Q: What chemical problem does this site pose for a binder?

A: The target, a hemerythrin-like domain-containing protein from an unclassified Lentisphaerota bacterium, presents a largely helical surface where greasy side chains lie among arginines and lysines. A binder has to cover the former while accommodating the latter. All structures and binding effects here are predictions, not experimental findings.

Q: The target sequence is: MILKPLQMTDQLRTGVELIDRQHEEFFARANQLLKKCNRTDALNENEINQTLDFIWIYIIEHFATEEELMNNYEYPAVEVHKRAHASFKKRYMSYREQIQKSGIEQDTMKKLMFFMRDWFFRQIVTHDIKMAEFLKSEIKVNTGLKARLQELMSKFFPSA

The starting design, a 63-residue minibinder and the first lead, is: MTEEEREKIEKRVANLNVYYSSLGVKLLYLRKHPEKKEEYEKIFEKAWNADVEIMRLQDILDQ

Predicted complex (target, then binder):
């Protein structure tokens, strides 16, 4: 079965630009992985592993960004949100260990891609949108948060 | 854990993801309709509970 590219639709936008841009980057990296895995006969193991490494680094930085904001501004549901992050990391690493042990296999990559798709949909719709609603309300009364979001934007997406 | 037990949990997760997907689509629609806030909140609670259960089952699979 061939997975279709992930799309960051308007319905999935949280309304917090930093978070939406980070989500767009995840979709872009997941789609790069999908493209590399849809080759018919030759998987370039080095390219796929490099993409998997980049996704991991990016996700760790994205989760750290959200967790900083949730902790510093006392988001009430921070513990459930952090559990979702931990659950993803544990399962992603389980797939990485499987790949290191057995090599790149089409079935394993398909399962990983389905896992990321399903997880990311649930994360955005349930957890990230709720967190973003809290942040948008907090911006109205806390100029420090607005400034911090601008700093993080410059850190993750510097002007070229 | 046995392979049979693992397969049962994997099937349960797959079914919960299908269930969640139907709820998630409804939530994305209801976000655009503030007059339906009570329906949104009811669906959101169901989606939240499904997501928590999916995470719990996946943690068991990853032990």
């Amino acid at each position: 079965m061939i997975l279709k590219p992930l799309q960051m639709t308007d319905q999935l936008r949280t309304g917090v630009e930093l978070i939406d841009r980070q989500h767009e980057e995840f979709f872009a990296r997941a789609n790069q992985l999908l493209k590399k895995c849809n080759r018919t006969d030759a998987l370039n193991e080095n390219e796929i592993n490099q993409t998997l490494d980049f996704i991991w680094i990016y996700i760790i930085e994205h989760f750290a960004t959200e967790e900083e904001l949730m902790n510093n501004y006392e988001y009430p549901a921070v513990e459930v949100h952090k559990r979702a992050h931990a659950s993803f990391k544990k399962r992603y690493m389980s797939y990485r260990e499987q790949i290191q042990k057995s090599g790149i296999e089409q079935d394993t990559m398909k399962k990983l891609m389905f896992f990321m798709r399903d997880w990311f949909f649930r994360q955005i719709v349930t957890h990230d949108i709720k967190m973003a609603e809290f942040l948008k309300s907090e911006i109205k009364v806390n100029t420090g948060l607005k400034a911090r979001l601008q700093e993080l934007m410059s850190k993750f997406f510097p002007s070229a | 854990m046995t392979e049979e037990e693992r397969e049962k949990i994997e099937k349960r997760v797959a079914n919960l993801n299908v269930y969640y997907s139907s709820l998630g689509v409804k939530l994305l629609y209801l976000r655009k309709h503030p007059e339906k806030k009570e329906e949104y909140e009811k669906i959101f609670e169901k989606a939240w509970n499904a997501d928590v259960e999916i995470m719990r089952l996946q943690d068991i699979l990853d032990q």

I'm tempted to drop N17K+D62Q from the panel. Would that mean missing a better predicted binder?

A: No, it is predicted to bind about the same. On helix 1, Lys17 gains a salt bridge to target Asp118, but loses a hydrogen bond to Arg122 and sits near that residue's positive charge and Arg91's. On helix 2, Gln62 gives up a salt bridge to target Arg91. Gains and losses may cancel, and the lead stays.

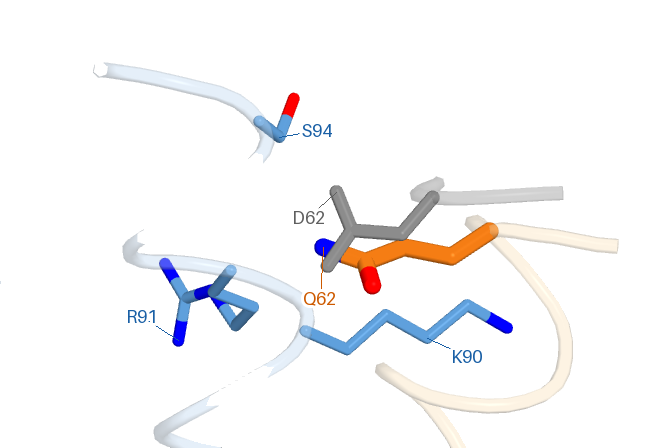
D62Q beside target Lys90, Arg91 and Ser94, with the old side chain gray, the new one orange and target residues blue. The close-ups each come from a single predicted structure, whose polar contacts are dashed; the description keeps to bonds found in a majority of the models.

Q: Relative to the current lead, would D59P be expected to raise or lower binding?

A: Lower it, most likely. Binder Asp59 only grazes target Ser87 and Lys90, and proline makes no lasting contact. Lacking a backbone NH, proline probably disturbs helix 2.

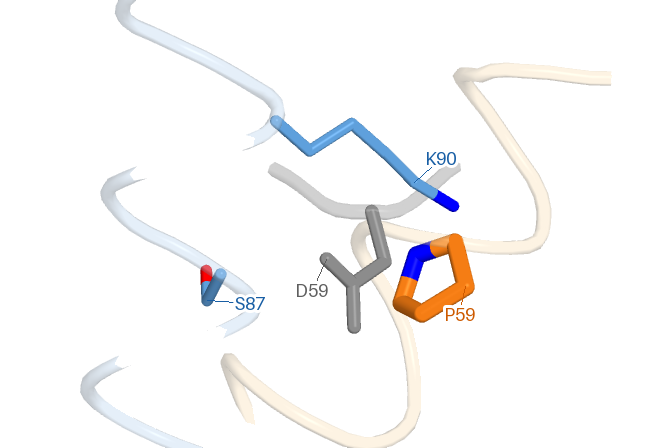
D59P beside target Ser87 and Lys90.

Q: After F44T, is the binder predicted to bind more or less avidly?

A: Apparently neither; predicted binding is unchanged. Phe44, on helix 2, rests against target Thr126 and Lys130, while threonine keeps only Lys130. Binder Tyr20 and Leu27 now lean on Thr126, so the ring seems dispensable.

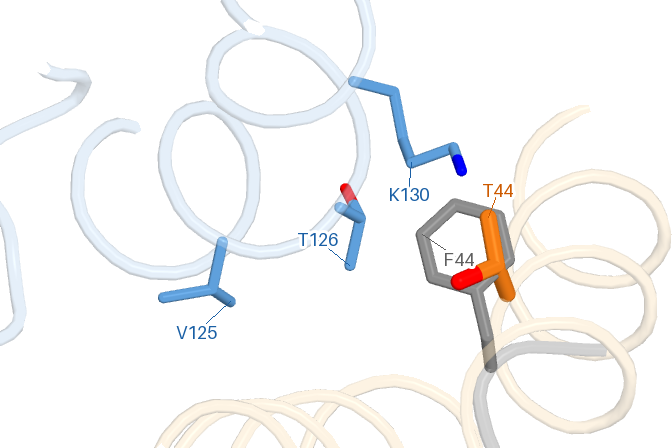
F44T beside target Val125, Thr126 and Lys130.

Q: Would skipping L27W+D62S mean missing a design expected to bind better?

A: No, predicted binding falls sharply, and no reliable complex emerges. In the lead, helix 1's Leu27 meets target Val125, and Asp62 pairs with target Arg91. Tryptophan may be too bulky there, though the two mutations cannot be separated.

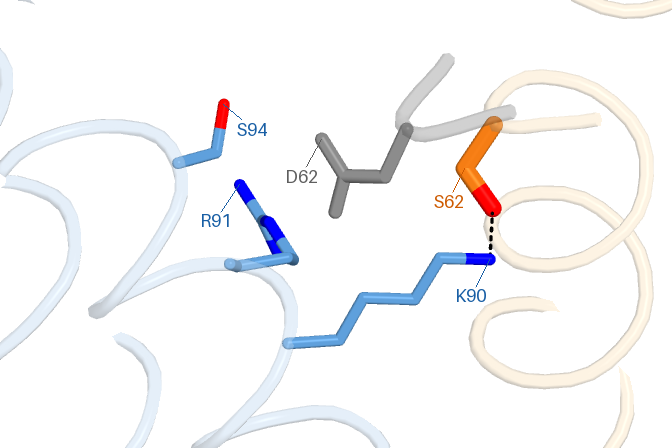
D62S beside target Lys90, Arg91 and Ser94.

Q: Would N17T+R31I be expected to raise or lower binding?

A: It is predicted to lower it greatly, with no convincing placement on the target. Binder Asn17 hydrogen-bonds to target Arg122, while Arg31, also on helix 1, bonds to the target backbone at Gln11 and Arg13. Isoleucine's side chain cannot make such bonds, which may matter, but both positions change at once.

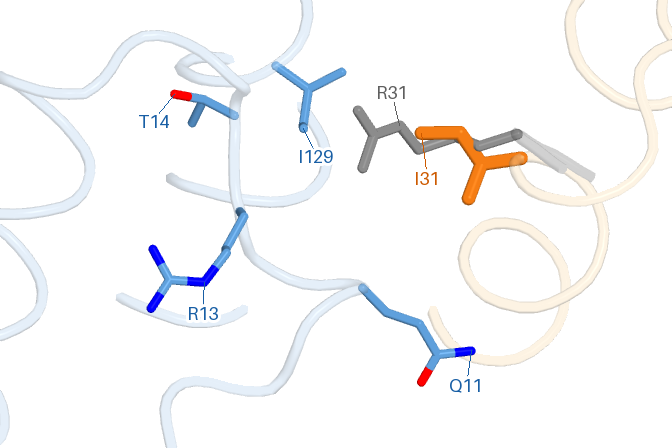
R31I beside target Gln11, Arg13, Thr14 and Ile129.

Q: Is Y20Q+L28Y predicted to bind more or less avidly?

A: Far less avidly, the model suggests. These helix 1 residues normally cover a greasy patch: Tyr20 lies on target Phe121 and Arg122 and hydrogen-bonds to Thr126, while Leu28 meets target Gln11, Leu12, Phe121 and Val125. The mutant shifts, with Gln20 merely brushing target Ile60 and Lys89, and Tyr28 brushing target Tyr58. Losing that cover plausibly unseats it.

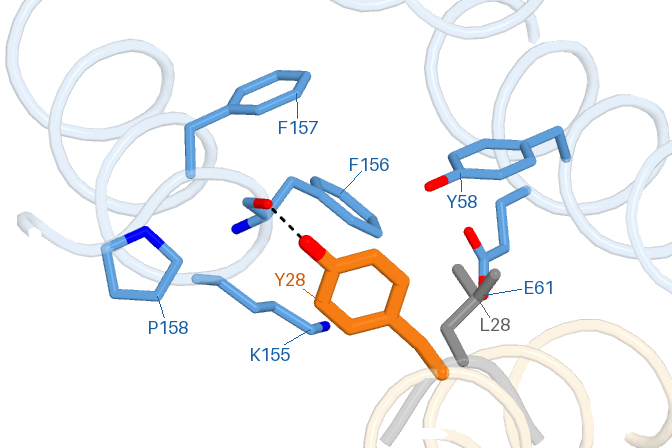
L28Y with the lead overlaid on the mutant's pose, showing target Tyr58, Glu61 and Lys155 through Pro158.

Q: Suppose I drop L28H+F44W. Do I miss a better predicted binder?

A: No, much weaker binding is expected. Binder His28 touches target Asp10 and Gln11, abandoning Leu12, Phe121 and Val125. Binder Trp44 keeps phenylalanine's contacts and adds a hydrogen bond to target Thr126's backbone. That points to the lost leucine, without proving it.

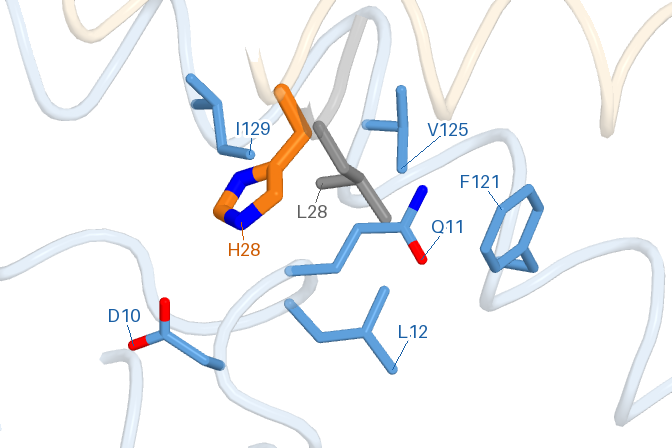
L28H beside target Asp10, Gln11, Leu12, Phe121, Val125 and Ile129.

Q: Compared with the current lead, is V52T+M55A predicted to raise or lower binding?

A: Lower it a great deal, most likely. Both lie on helix 2, where neither Val52 nor Thr52 holds a contact. Met55 rests on target Ala84 and Ser87, whereas alanine touches Arg83 instead. Alanine may leave that space underfilled, though Thr52 could contribute.

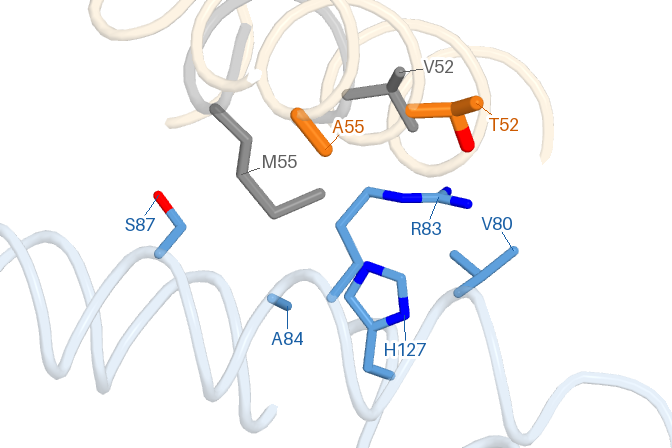
V52T+M55A beside target Val80, Arg83, Ala84, Ser87 and His127.

Q: After R31Q+F44K, is modelled binding more or less avid?

A: Far less, it seems; the model finds no dependable pose. Glutamine lacks binder Arg31's charge and reach toward the target backbone, and binder Lys44 would put a positive charge near target Lys130. Either could hurt.

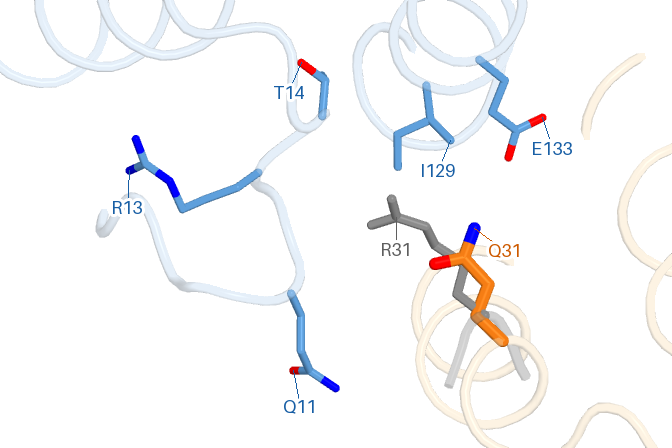
R31Q overlaid on the lead's pose, beside target Gln11, Arg13, Thr14, Ile129 and Glu133.

Q: I'm tempted to drop Q58D. Would I miss a design expected to bind better?

A: Yes, keep it; it is predicted to bind better. Gln58, on helix 2, simply rests against target Arg91. Aspartate retains that contact and adds a salt bridge, the likely source of the gain. Binder Glu10 also pairs with target Lys111, and binder Leu61 settles against Arg91. This mutant becomes the current lead.

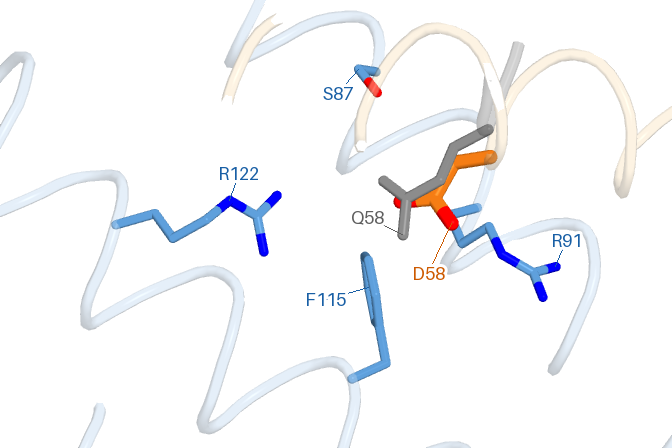
Q58D beside target Ser87, Arg91, Phe115 and Arg122.

Q: Relative to that lead, would D51W be expected to raise or lower binding?

A: Lower it, most likely. Helix 2's Asp51 forms a salt bridge with target Arg122 and a hydrogen bond with His127. Tryptophan lies against both, plus target Trp119, and hydrogen-bonds to Gln123. The added surface apparently cannot repay the lost charge pairing.

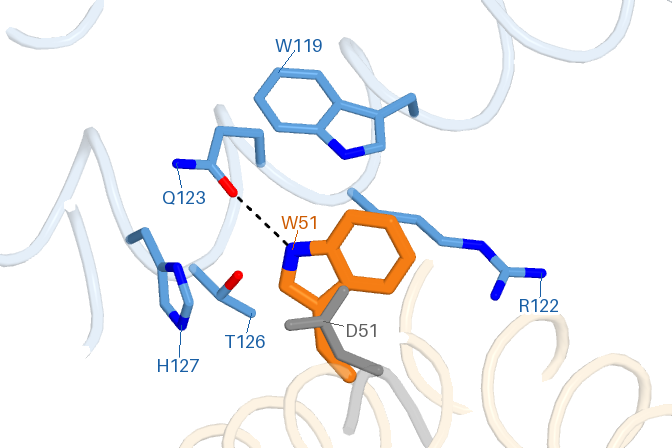
D51W beside target Trp119, Arg122, Gln123, Thr126 and His127.

Q: After S21R+F44H, is the binder expected to bind more or less avidly?

A: More avidly, by prediction. On helix 1, Ser21 hardly reaches target Phe121; arginine lies against it and forms a salt bridge with Asp118, despite nearby Arg117. Binder His44 still touches target Lys130 and hydrogen-bonds to Thr126's backbone, while binder Glu41 gains a salt bridge to Lys130. Either mutation could be responsible, and both join the current lead.

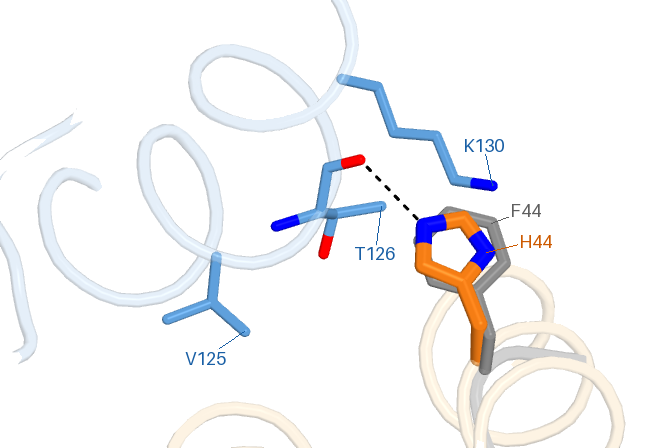
F44H beside target Val125, Thr126 and Lys130.

Q: Would leaving out M55N+D62A cost me a better predicted binder?

A: Yes, modelled binding improves. Binder Asn55 gives up methionine's contact with target Ala84 but hydrogen-bonds to Ser87 and Arg122. Binder Ala62 loses a salt bridge to target Arg91 and a hydrogen bond to Ser94, yet still touches Lys90 and Arg91. Binder Asp59 also bonds to Ser87. The new polar network may outweigh the losses, though neither mutation is isolated. Both carry forward.

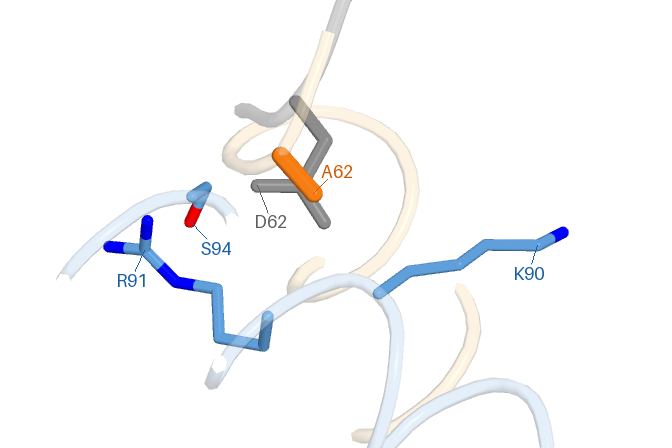
D62A beside target Lys90, Arg91 and Ser94.

Q: Would R6D be expected to raise or lower binding?

A: Neither, most likely. Helix 1's Arg6 sits near the like charge of target Arg91, and aspartate removes that without finding a partner. The repulsion seems to cost little, and Arg6 stays.

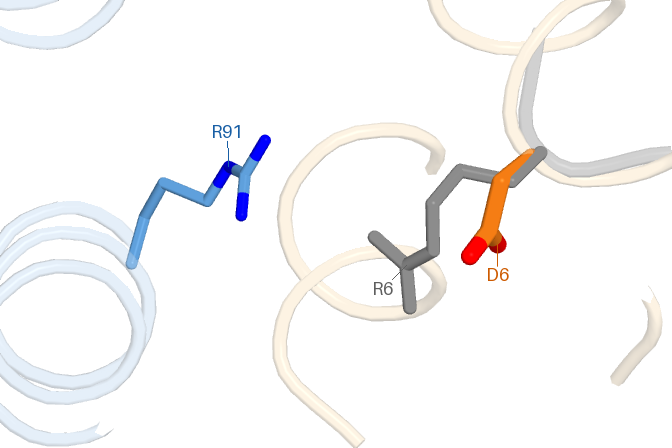
R6D beside target Arg91.

Q: Is R31K+K32R predicted to be more or less avid than the current lead?

A: Apparently neither; predicted binding holds. Binder Lys31 keeps arginine's hydrogen bonds to the target backbone at Gln11 and Arg13 and its contact with Ile129, losing the bond to Thr14. Binder residue 32 only skims Gln11 either way. A long, positive donor seems sufficient at 31. The lead is unchanged.

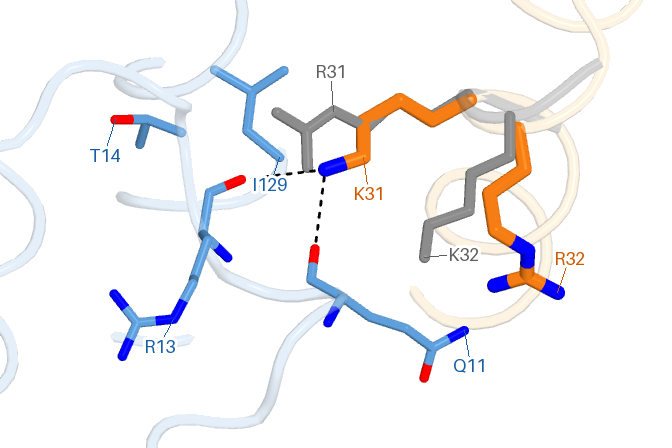
R31K+K32R beside target Gln11, Arg13, Thr14 and Ile129.

Q: If I drop Y20R, do I miss a design expected to bind better?

A: No, predicted binding declines steeply. Binder Tyr20 lies on target Phe121 and Arg122 and bonds to Thr126's side chain and backbone. With arginine, the binder takes a different pose, Arg20 touching target Ile60 and pairing with Glu61. As this mutation stands alone, tyrosine's ring and hydroxyl appear to anchor the original pose.

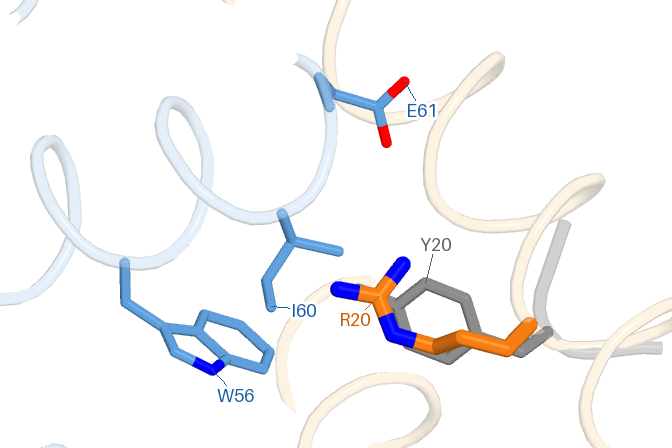
Y20R with the lead overlaid on the mutant's pose, showing target Trp56, Ile60 and Glu61.

Q: Is R31D+D51S predicted to raise or lower binding?

A: Lower it drastically, most likely, leaving no trustworthy complex. Binder Asp31 cannot donate arginine's hydrogen bonds to the target backbone, and binder Ser51 cannot form a salt bridge with target Arg122. Both losses may contribute.

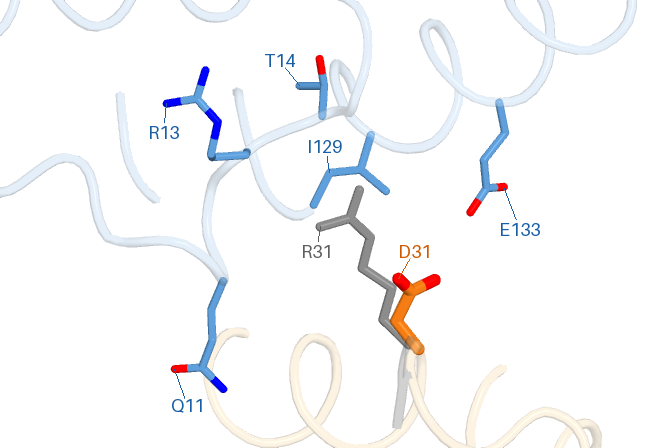
R31D overlaid on the lead's pose, beside target Gln11, Arg13, Thr14, Ile129 and Glu133.

Q: Which design comes out best?

A: The one carrying S21R+F44H+M55N+Q58D+D62A, predicted to bind far better than the start, with a confidently modelled interface.

Its sequence is: MTEEEREKIEKRVANLNVYYRSLGVKLLYLRKHPEKKEEYEKIHEKAWNADVEINRLDDILAQ

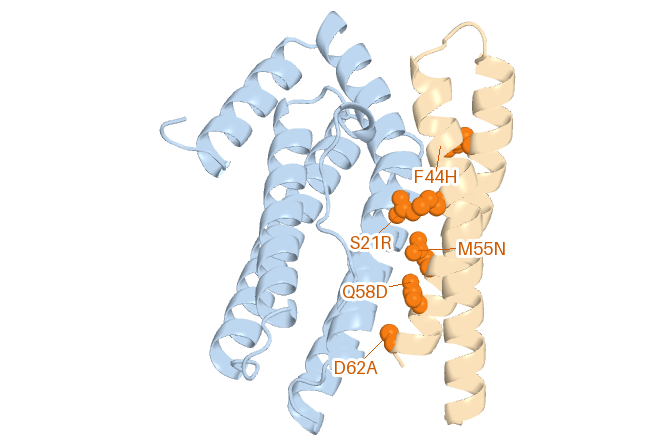
The final complex, with the target pale blue, the binder pale orange and side chains differing from the start as orange spheres.

Q: What does this target want from a binder?

A: On helix 1, the predictions favor Tyr20 and leucines at 27 and 28 over the target's greasy patch around Phe121 and Val125, with arginine or lysine at 31 bonding to the backbone at Gln11 and Arg13. On helix 2, they favor aspartates at 51 and 58, facing target Arg122 and Arg91. Binder Trp48 lies on target Val80, Thr126 and His127, though its importance is untested.

Binder Arg21, reaching target Asp118, is favored together with His44, as is Asn55, bonding to target Ser87 and Arg122, together with Ala62. Binder positions 6, 44 and 62 appear to allow some latitude.

The predictions argue against arginine at binder position 20, tryptophan at 51 and proline at 59. On evidence from paired mutations only, they also discourage replacing either leucine, removing the positive donor at 31 or shrinking 55 to alanine.